# Recognition of a ribbon-helix-helix domain-containing protein by a nanobody

The target, a ribbon-helix-helix domain-containing protein: MSEAPRKHSLTLGGHRTSVSLEDAFWTGFKELAAARGLGLNEAAREIDAARDPGTGLATAIRLAVLRHYRDR

The starting nanobody, numbered sequentially along its chain: EVQLVESGGGLVQPGGSLRLSCAASGSISRIETMAWYRQAPGKGRELVAGIFSDDDTVYADSVKGRFTISRDNAKNTLYLQMNSLRPEDTAVYYCAFGIYNEELKRLVQYWGQGTLVTVSS

The predicted pose of the binder on its target:
């Protein structure tokens, strides 16, 4: 079950929200945030602000993580 | 104005240990992220380890189990304990802090000048 999504809490705009992400994507998200000099909430906020209409936050984070590693 | 100063680099034999320090000085507001990067000759800079304001951490796969990131918030100082060092760990190590800038209303990333770690017989 190491590939199953797990719930992670984030604060966006002063409000708590949660995303369900697989461990590999959550670890990748932390690496992305650190590489950008951002806290986890700030990195999520940037991804949230840039995502396409109709795309969920968890999906947007997965795509940002994919692009981060692809573009290394 | 923020300055970061790394220390603790040096020459060490394979299997040895070093502890790096990075002290921040100047007008320091809220620190959100602290990280160590390294750059070997002819290679790109890579994240080694990061620590966030809630003490959550992240490590590159190549250093997991050997390196430990930690911090002392009262001293605005970041540490990297490096154990079981290998020749491939040879690099210039940089610290970087993500610090909230009150005038700009955003996080700004600050970098140290680097400290050389050489792992060789």
């Amino acid at each position: 079950m190491s590939e199953a999504p797990r719930k992670h809490s984030l604060t966006l705009g002063g409000h708590r929200t949660s995303v369900s992400l697989e461990d590999a994507f959550w670890t990748g998200f932390k690496e992305l945030a650190a590489a950008r000099g951002l806290g986890l909430n700030e990195a999520a906020r940037e991804i949230d602000a840039a995502r396409d209409p109709g795309t969920g936050l968890a999906t947007a984070i997965r795509l940002a993580v994919l692009r981060h590693y692809r573009d290394r | 104005e923020v300055q970061l100063v790394e220390s603790g680099g040096g020459l060490v034999q394979p299997g040895g240990s070093l502890r790096l320090s990075c002290a921040a000085s100047g007008s320091i507001s809220r620190i959100e992220t602290m990280a160590w990067y390294r750059q070997a000759p002819g290679k790109g800079r890579e994240l080694v380890a990061g620590i966030f304001s809630d003490d959550d951490t992240v490590y590159a796969d190549s250093v997991k189990g050997r390196f430990t990131i930690s911090r002392d918030n009262a001293k605005n100082t970041l540490y990297l304990q490096m154990n079981s060092l290998r020749p491939e760990d040879t690099a210039v190590y940089y610290c970087a802090f993500g610090i909230y800038n009150e005038e700009l209303k955003r996080l700004v990333q600050y970098w140290g000048q680097g400290t050389l770690v050489t792992v060789s017989s």

Every structure and effect described here is a computed prediction, with no laboratory measurement behind it.

## Thr33→Ile, Phe52→Tyr and Tyr59→Asn

After these three mutations, the predicted affinity for the target is lower than that of the starting design. In the starting binder, Thr33 of CDR1 rests on target Ala34 and hydrogen-bonds to the backbone of Leu38 and Gly39. Phe52 of CDR2 lies against target Lys30, Ala33, Ala34 and Leu40, while Tyr59 only grazes Glu31. Isoleucine removes a hydroxyl and tyrosine brings one to a largely nonpolar patch, but the mutant has no reliable docked structure and the effects cannot be separated.

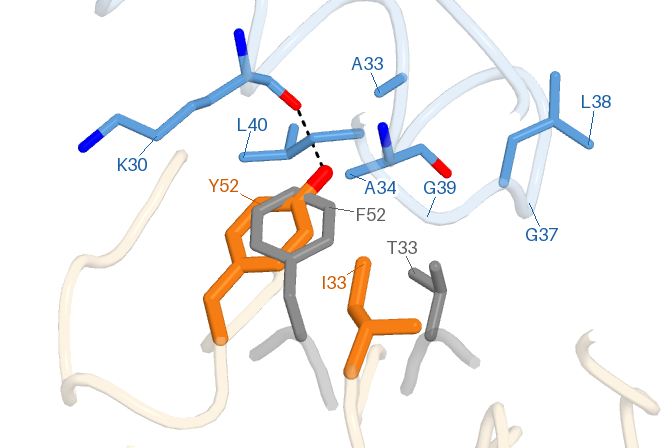
Phe52→Tyr and Thr33→Ile near target Lys30, Ala34 and Leu38, with old side chains in gray, new ones in orange and target residues in blue. These views use one predicted model apiece and draw its polar contacts as dashes; some don't hold up in repeat predictions, and the text doesn't count them.

## Phe52→Leu

The modelled interaction of the Phe52→Leu mutant loses much strength against the starting design. No dependable placement on the target emerges. Leucine is hydrophobic but lacks a broad, flat ring, so it probably cannot cover the target's two alanines, Leu40 and the aliphatic stem of Lys30 at once.

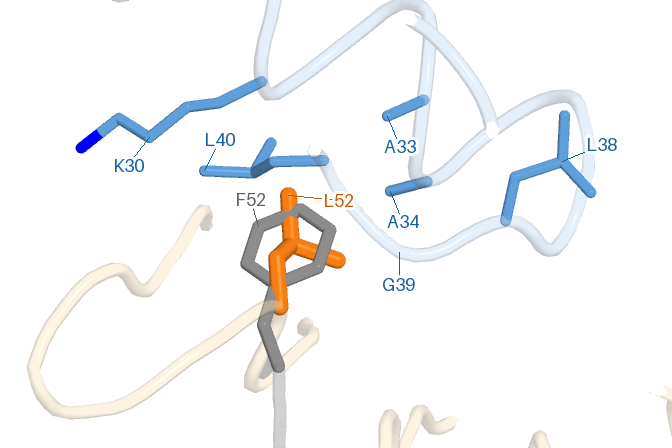
Phe52→Leu beside target Lys30, Ala33, Ala34 and Leu40.

## Phe52→Trp

Phe52→Trp is predicted to render the binder far less sticky toward the target, and its position in the complex becomes uncertain. Tryptophan retains aromaticity, but its larger ring system may not fit where phenylalanine lies against the target helix. The site appears to select for size and shape.

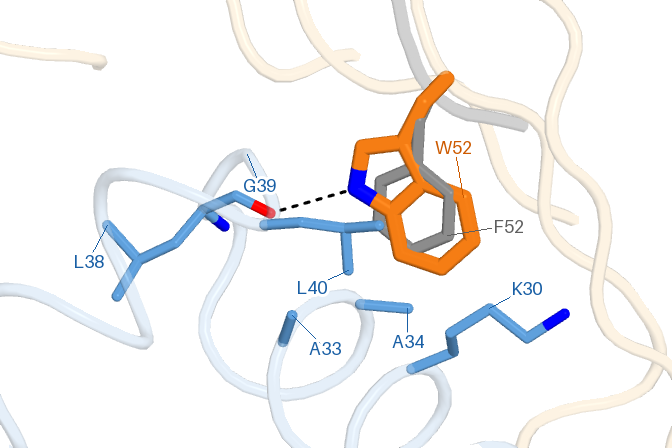
Phe52→Trp with target Lys30, Ala33, Ala34 and Leu40.

## Phe52→Val, Thr57→Ile and Gly98→Ala

With these mutations, the computed affinity is much lower, and no convincing complex forms. Besides losing the ring at 52, the binder changes at Thr57 of CDR2, whose backbone hydrogen-bonds to target Lys30, and at Gly98 of CDR3, which brushes target Gly37. A backbone bond can survive a side-chain replacement, so the part played by Ile57 is unclear, as is that of Ala98.

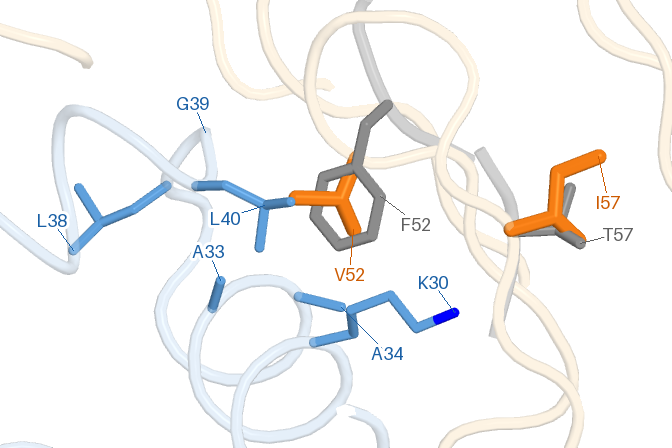
Phe52→Val and Thr57→Ile near target Lys30, Ala33, Ala34 and Leu40.

## Glu32→Ala, Thr33→Asp and Phe52→Leu

This mutant's predicted interaction falls far short of the starting design's, with no trustworthy binding geometry. Alanine removes the like-charge pairing of binder Glu32 with target Glu42, but Asp33 puts a new negative charge near backbone carbonyls. Phe52→Leu is very damaging on its own, so little can be learned about the two CDR1 changes.

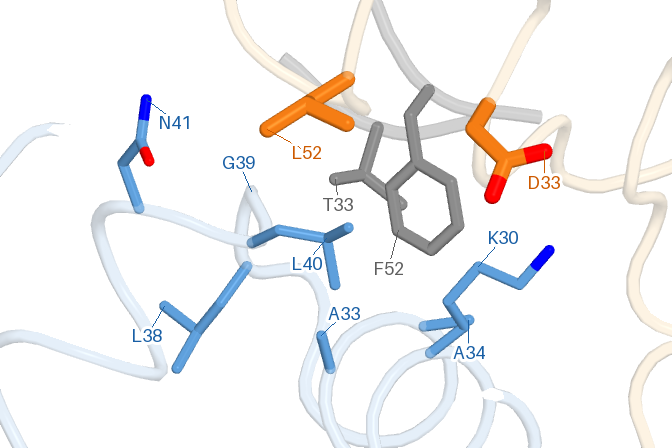
Phe52→Leu and Thr33→Asp near target Ala34, Leu38, Gly39 and Leu40.

## Phe52→Val

In the model, Phe52→Val alone makes the binder much less sticky, again leaving its placement unresolved. Short, branched valine presumably cannot span the patch from target Lys30 to Leu40. This mutation would suffice to explain the loss in the earlier triple mutant that contains it.

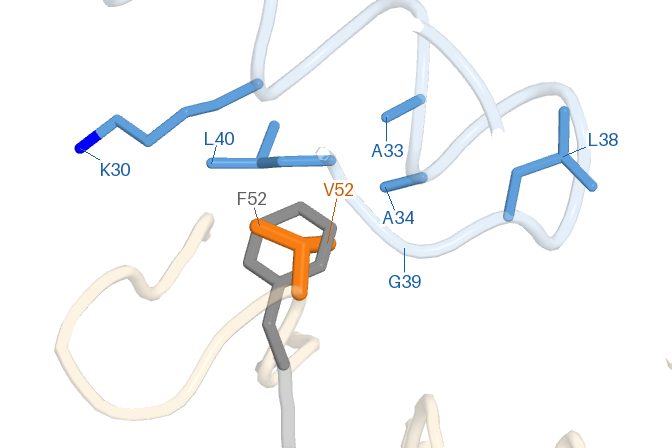
Phe52→Val facing target Lys30, Ala33, Ala34 and Leu40.

## Leu107→Pro

After Leu107→Pro, the predicted affinity is higher, and this mutant becomes the best design so far. Proline at this CDR3 position sits against target Leu38 and Glu42, just as leucine does. Nearby, binder Thr33 gives up its contact with Ala34 and its hydrogen bond to Leu38, and leans on Gly37 and Leu38 instead. These exchanges do not clearly explain the gain, although proline may stiffen the loop in a useful shape while still offering a nonpolar surface.

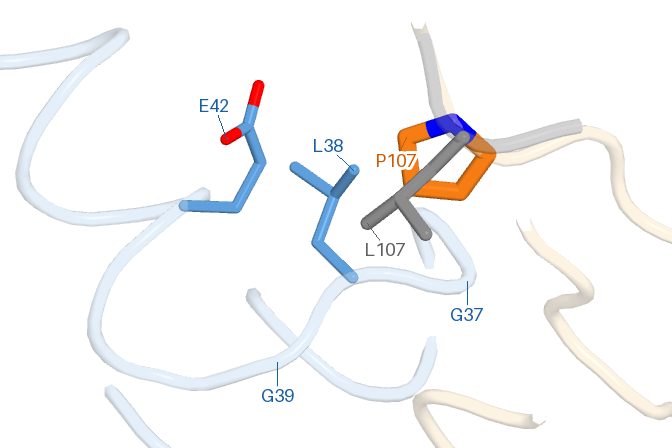
Leu107→Pro beside target Leu38 and Glu42.

## Gln109→Lys

The modelled interaction of the Gln109→Lys mutant keeps about the strength of the best design so far, and the mutation is not retained. Gln109 of CDR3 touches target Gly37 and hydrogen-bonds to the backbone of Ala34 and Ala35, at the end of a helix where carbonyls are typically exposed. Lysine keeps the Gly37 contact and the Ala35 bond, trading the Ala34 bond for packing on Ala35. Either long hydrogen-bond donor seems to suit this spot.

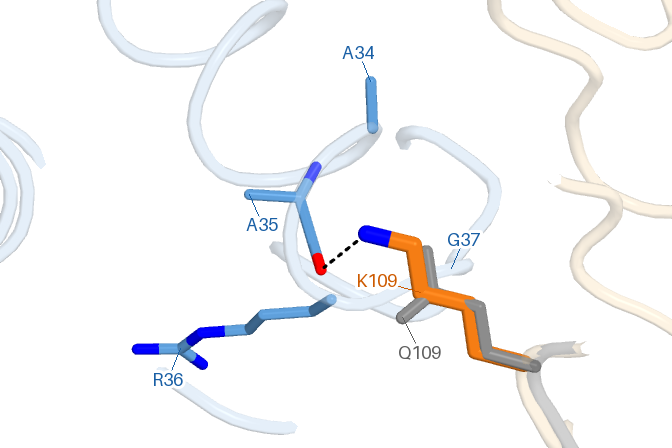
Gln109→Lys next to target Ala34, Ala35 and Gly37.

## Pro107→Asp

Pro107→Asp is expected to leave the binder less sticky than the best design so far. Aspartate still meets target Leu38 and Glu42 and adds a hydrogen bond to the Gly39 backbone, but binder Gln109 loses its bond to Ala35. A negative charge beside Glu42, together with the loss of proline's rigidity, plausibly outweighs the new bond.

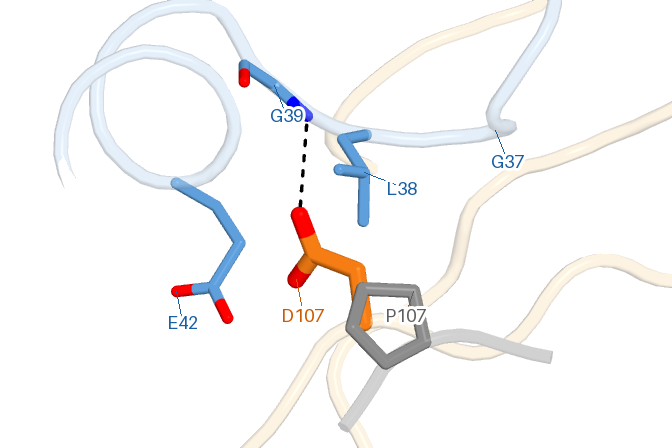
Pro107→Asp with target Leu38, Gly39 and Glu42.

## Phe52→Leu with Pro107 in place

After Phe52→Leu in the proline-bearing design, the computed affinity is again far lower. The ring's contacts with target Lys30, Ala33, Ala34 and Leu40 give way to an ill-defined complex. The improved CDR3 does not appear to compensate for them.

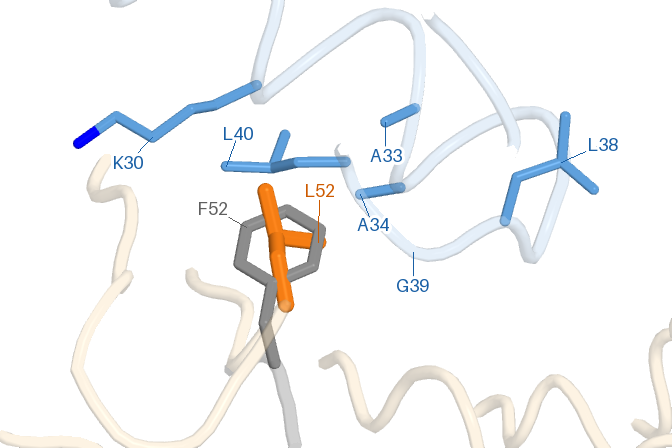
Phe52→Leu among target Lys30, Ala33, Ala34 and Leu40.

## Glu32→Leu

The predicted interaction of the Glu32→Leu mutant gains strength over the best design so far, and Leu32 is carried forward with Pro107. Glutamate at this CDR1 position only skims target Gly37 and Gly39, whereas leucine rests against Glu42. The likely benefit is that an acid near an acidic target residue gives way to a group that can pack along its methylenes.

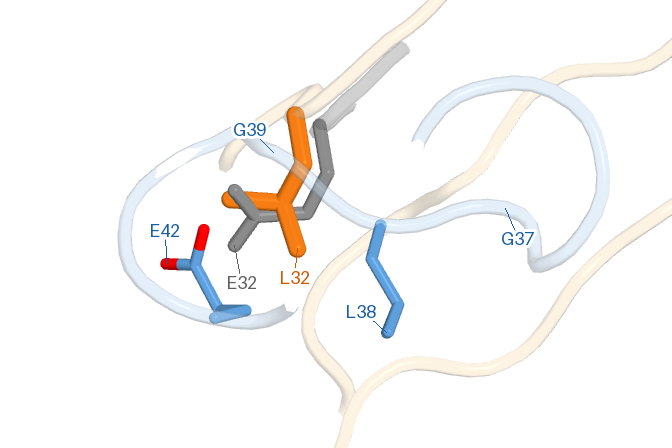
Glu32→Leu near target Gly37, Gly39 and Glu42.

## Gln109→Lys with Leu32 in place

In this setting, Gln109→Lys renders the binder no more or less sticky in the prediction, and glutamine stays. Here glutamine simply touches target Gly37, while lysine also packs against Ala35 and bonds to its backbone. Elsewhere, binder Leu32 loses contact with target Glu42, and binder Val58 with target Glu31, which may cancel the local gain.

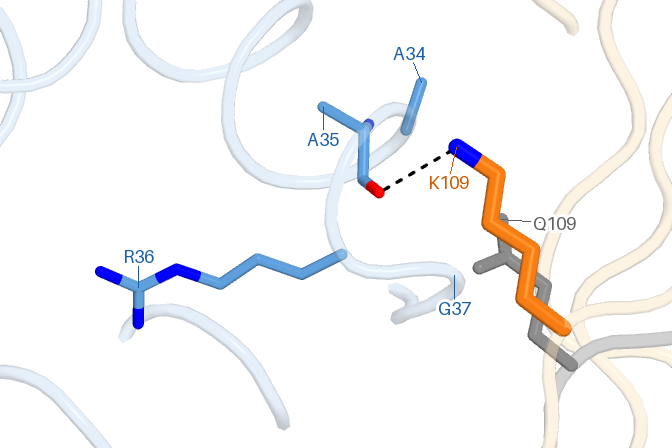
Gln109→Lys beside target Ala35 and Gly37.

## Leu32→Met, Phe52→Asn and Val58→Pro

After these mutations, the predicted affinity is far lower, and the nanobody docks differently. Met32 has no lasting partner. Binder Asn52 now touches target Asp52 and bonds to the backbone of Gly54, while Pro58 of CDR2 meets Gly54 in place of valine's partners, Lys30 and Glu31. Losing the phenyl ring is a likely cause given the single mutants, though the other changes may contribute.

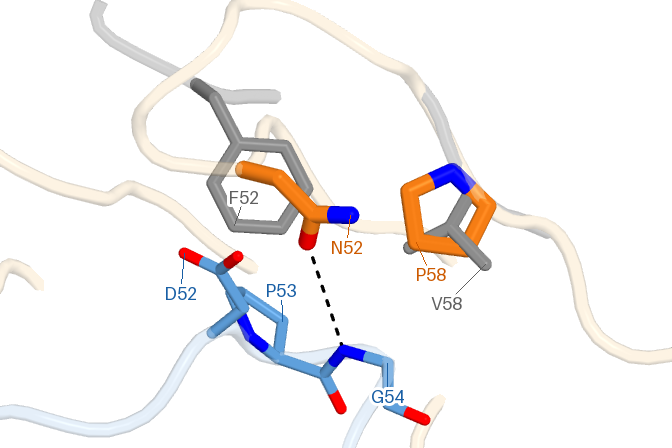
Phe52→Asn and Val58→Pro near target Asp52, Pro53 and Gly54, with the old binder laid onto the new pose.

## Thr33→Val

The modelled interaction of the Thr33→Val mutant is much weaker than that of the best design so far. Threonine sits against target Gly37 and Leu38, but valine ends up on Leu66 in a different binding arrangement. The two side chains have nearly the same shape, which suggests that the hydroxyl matters beside the polar backbone of this target loop, even where it shows no steady hydrogen bond.

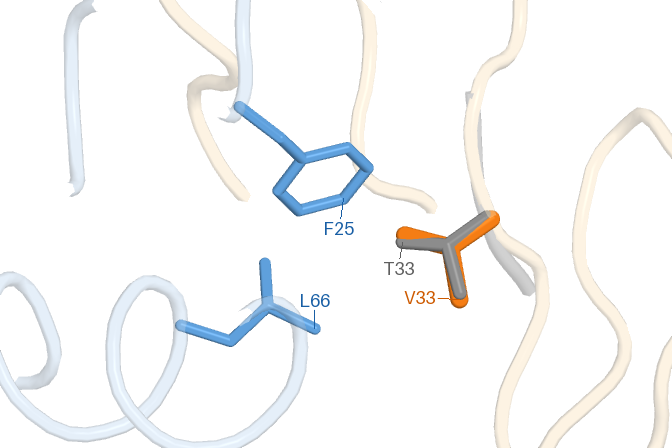
Thr33→Val near target Phe25 and Leu66, with the old binder laid onto the new pose.

## Glu103→Arg

Glu103→Arg leaves the binder's predicted stickiness essentially unchanged and is not adopted by itself. Neither side chain at this CDR3 position makes a lasting contact with the target, which probably explains why even a charge reversal has so little effect.

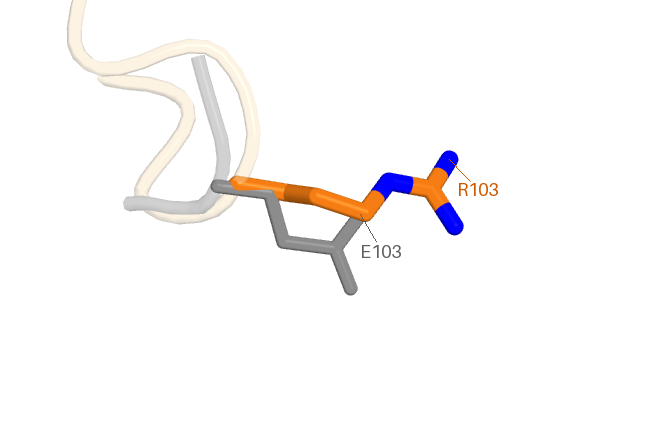
Glu103→Arg, with no target residue close enough to be drawn.

## Ser29→Phe, Thr33→Ser and Glu103→Arg

After these mutations, the computed affinity is higher, and all three pass into the best design so far. Ser33 exchanges threonine's packing on target Gly37 and Leu38 for a hydrogen bond to the Leu38 backbone. Binder Leu32 gains contact with Leu38, while Val58 loses touch with target Glu31. Positions 29 (CDR1) and 103 have no persistent target contact before or after. A smaller hydroxyl-bearing residue may let CDR1 settle closer, but Ser33 is not tested alone, and an indirect effect of the other mutations remains possible.

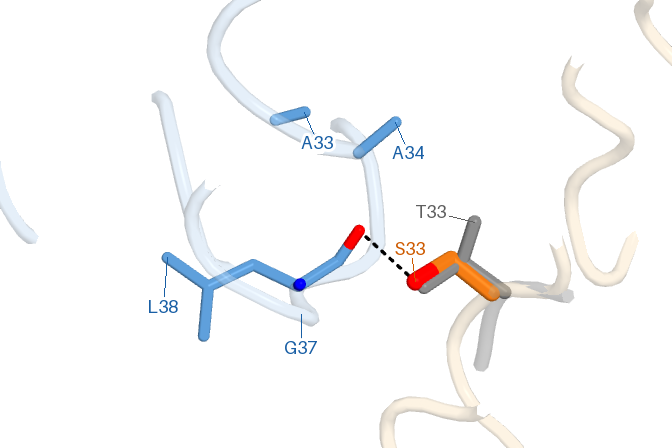
Thr33→Ser beside target Gly37 and Leu38.

## Leu32→Ser, Asp56→Trp and Gly98→Val

The predicted interaction of this mutant loses a great deal of strength, and no credible complex is found. Serine removes the nonpolar group that covers target Leu38 and Glu42. Tryptophan cannot form the salt bridge that Asp56 of CDR2 makes with target Lys30, and valine adds bulk where Gly98 just reaches target Gly37. Any of these could be responsible.

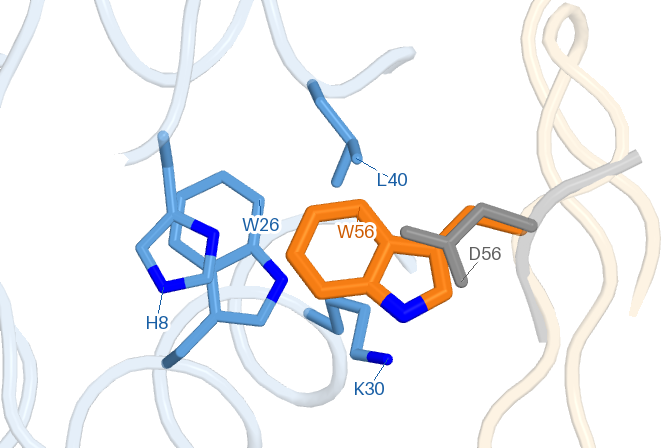
Asp56→Trp near target Trp26, Lys30 and Leu40, with the mutant laid onto the earlier design's pose.

## Leu32→Thr

Leu32→Thr is predicted to make the binder far less sticky than the best design so far. Threonine still touches target Glu42 but no longer reaches Leu38. Since it carries no charge, the result suggests that avoiding an acid here is not enough, and that leucine's length and nonpolar surface also count.

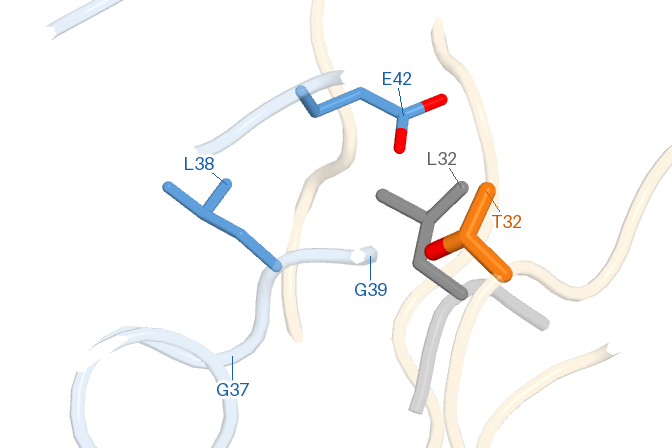
Leu32→Thr next to target Leu38 and Glu42.

## Ser33→Gly, Thr57→Ser and Val58→Ile

After these mutations, the predicted affinity is much lower, and the docking is uncertain. Glycine removes the hydroxyl from the position that bonds to the backbone of target Leu38, and may loosen CDR1. The other two changes are conservative, but both affect residues engaging target Lys30, through a backbone hydrogen bond at 57 and packing at 58. No single change can be assigned the loss.

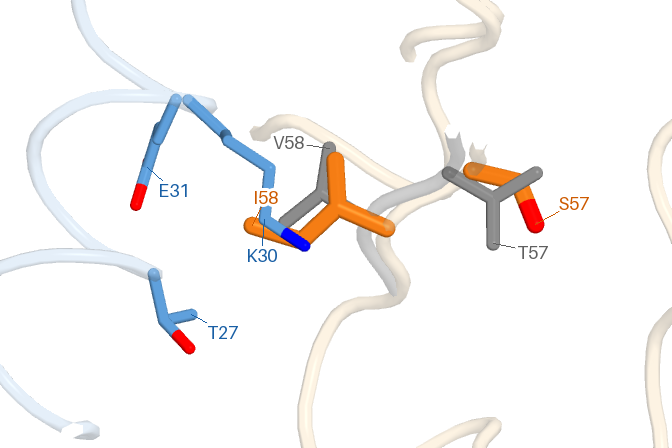
Val58→Ile and Thr57→Ser near target Thr27, Lys30 and Glu31, with the mutant laid onto the earlier design's pose.

## The resulting design

The best design overall carries Ser29→Phe, Glu32→Leu, Thr33→Ser, Glu103→Arg and Leu107→Pro. Its interface is modelled with confidence, and its predicted binding is far stronger than that of the starting nanobody.

Its sequence: EVQLVESGGGLVQPGGSLRLSCAASGSIFRILSMAWYRQAPGKGRELVAGIFSDDDTVYADSVKGRFTISRDNAKNTLYLQMNSLRPEDTAVYYCAFGIYNERLKRPVQYWGQGTLVTVSS

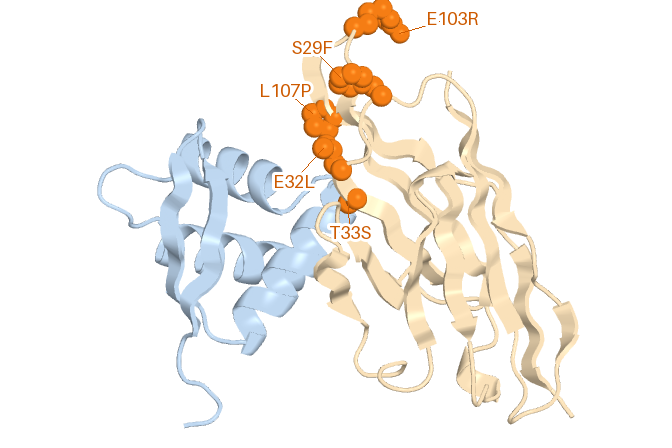
The whole final complex, with the target in pale blue, the binder in pale orange and the side chains that differ from the start as orange spheres.

## What this target wants from a binder

The predictions favor a binder that covers the target helix from Lys30 to Ala35, the following loop and Glu42. On the helix they favor phenylalanine at binder position 52, against Lys30, Ala33, Ala34 and Leu40. Leucine, valine and tryptophan all fare far worse there. Binder Asp56, Thr57 and Val58 surround target Lys30 with a salt bridge, a backbone hydrogen bond and packing, and are sensibly preserved, though none is tested alone.

At the loop, the predictions favor leucine at binder position 32, a small hydroxyl-bearing residue at 33 and proline at 107, all gathered around target Leu38. Position 109 accepts glutamine or lysine as a donor to the end of the helix. Among the positions left unmutated, binder Arg30 forms a salt bridge with target Glu42, while framework Tyr37 bonds to the Ala35 backbone and Leu47 rests on Glu31.

The changes to avoid are replacing Phe52, placing acids at 32 or 107 near target Glu42, shortening Leu32 to a polar residue and removing the hydroxyl at 33.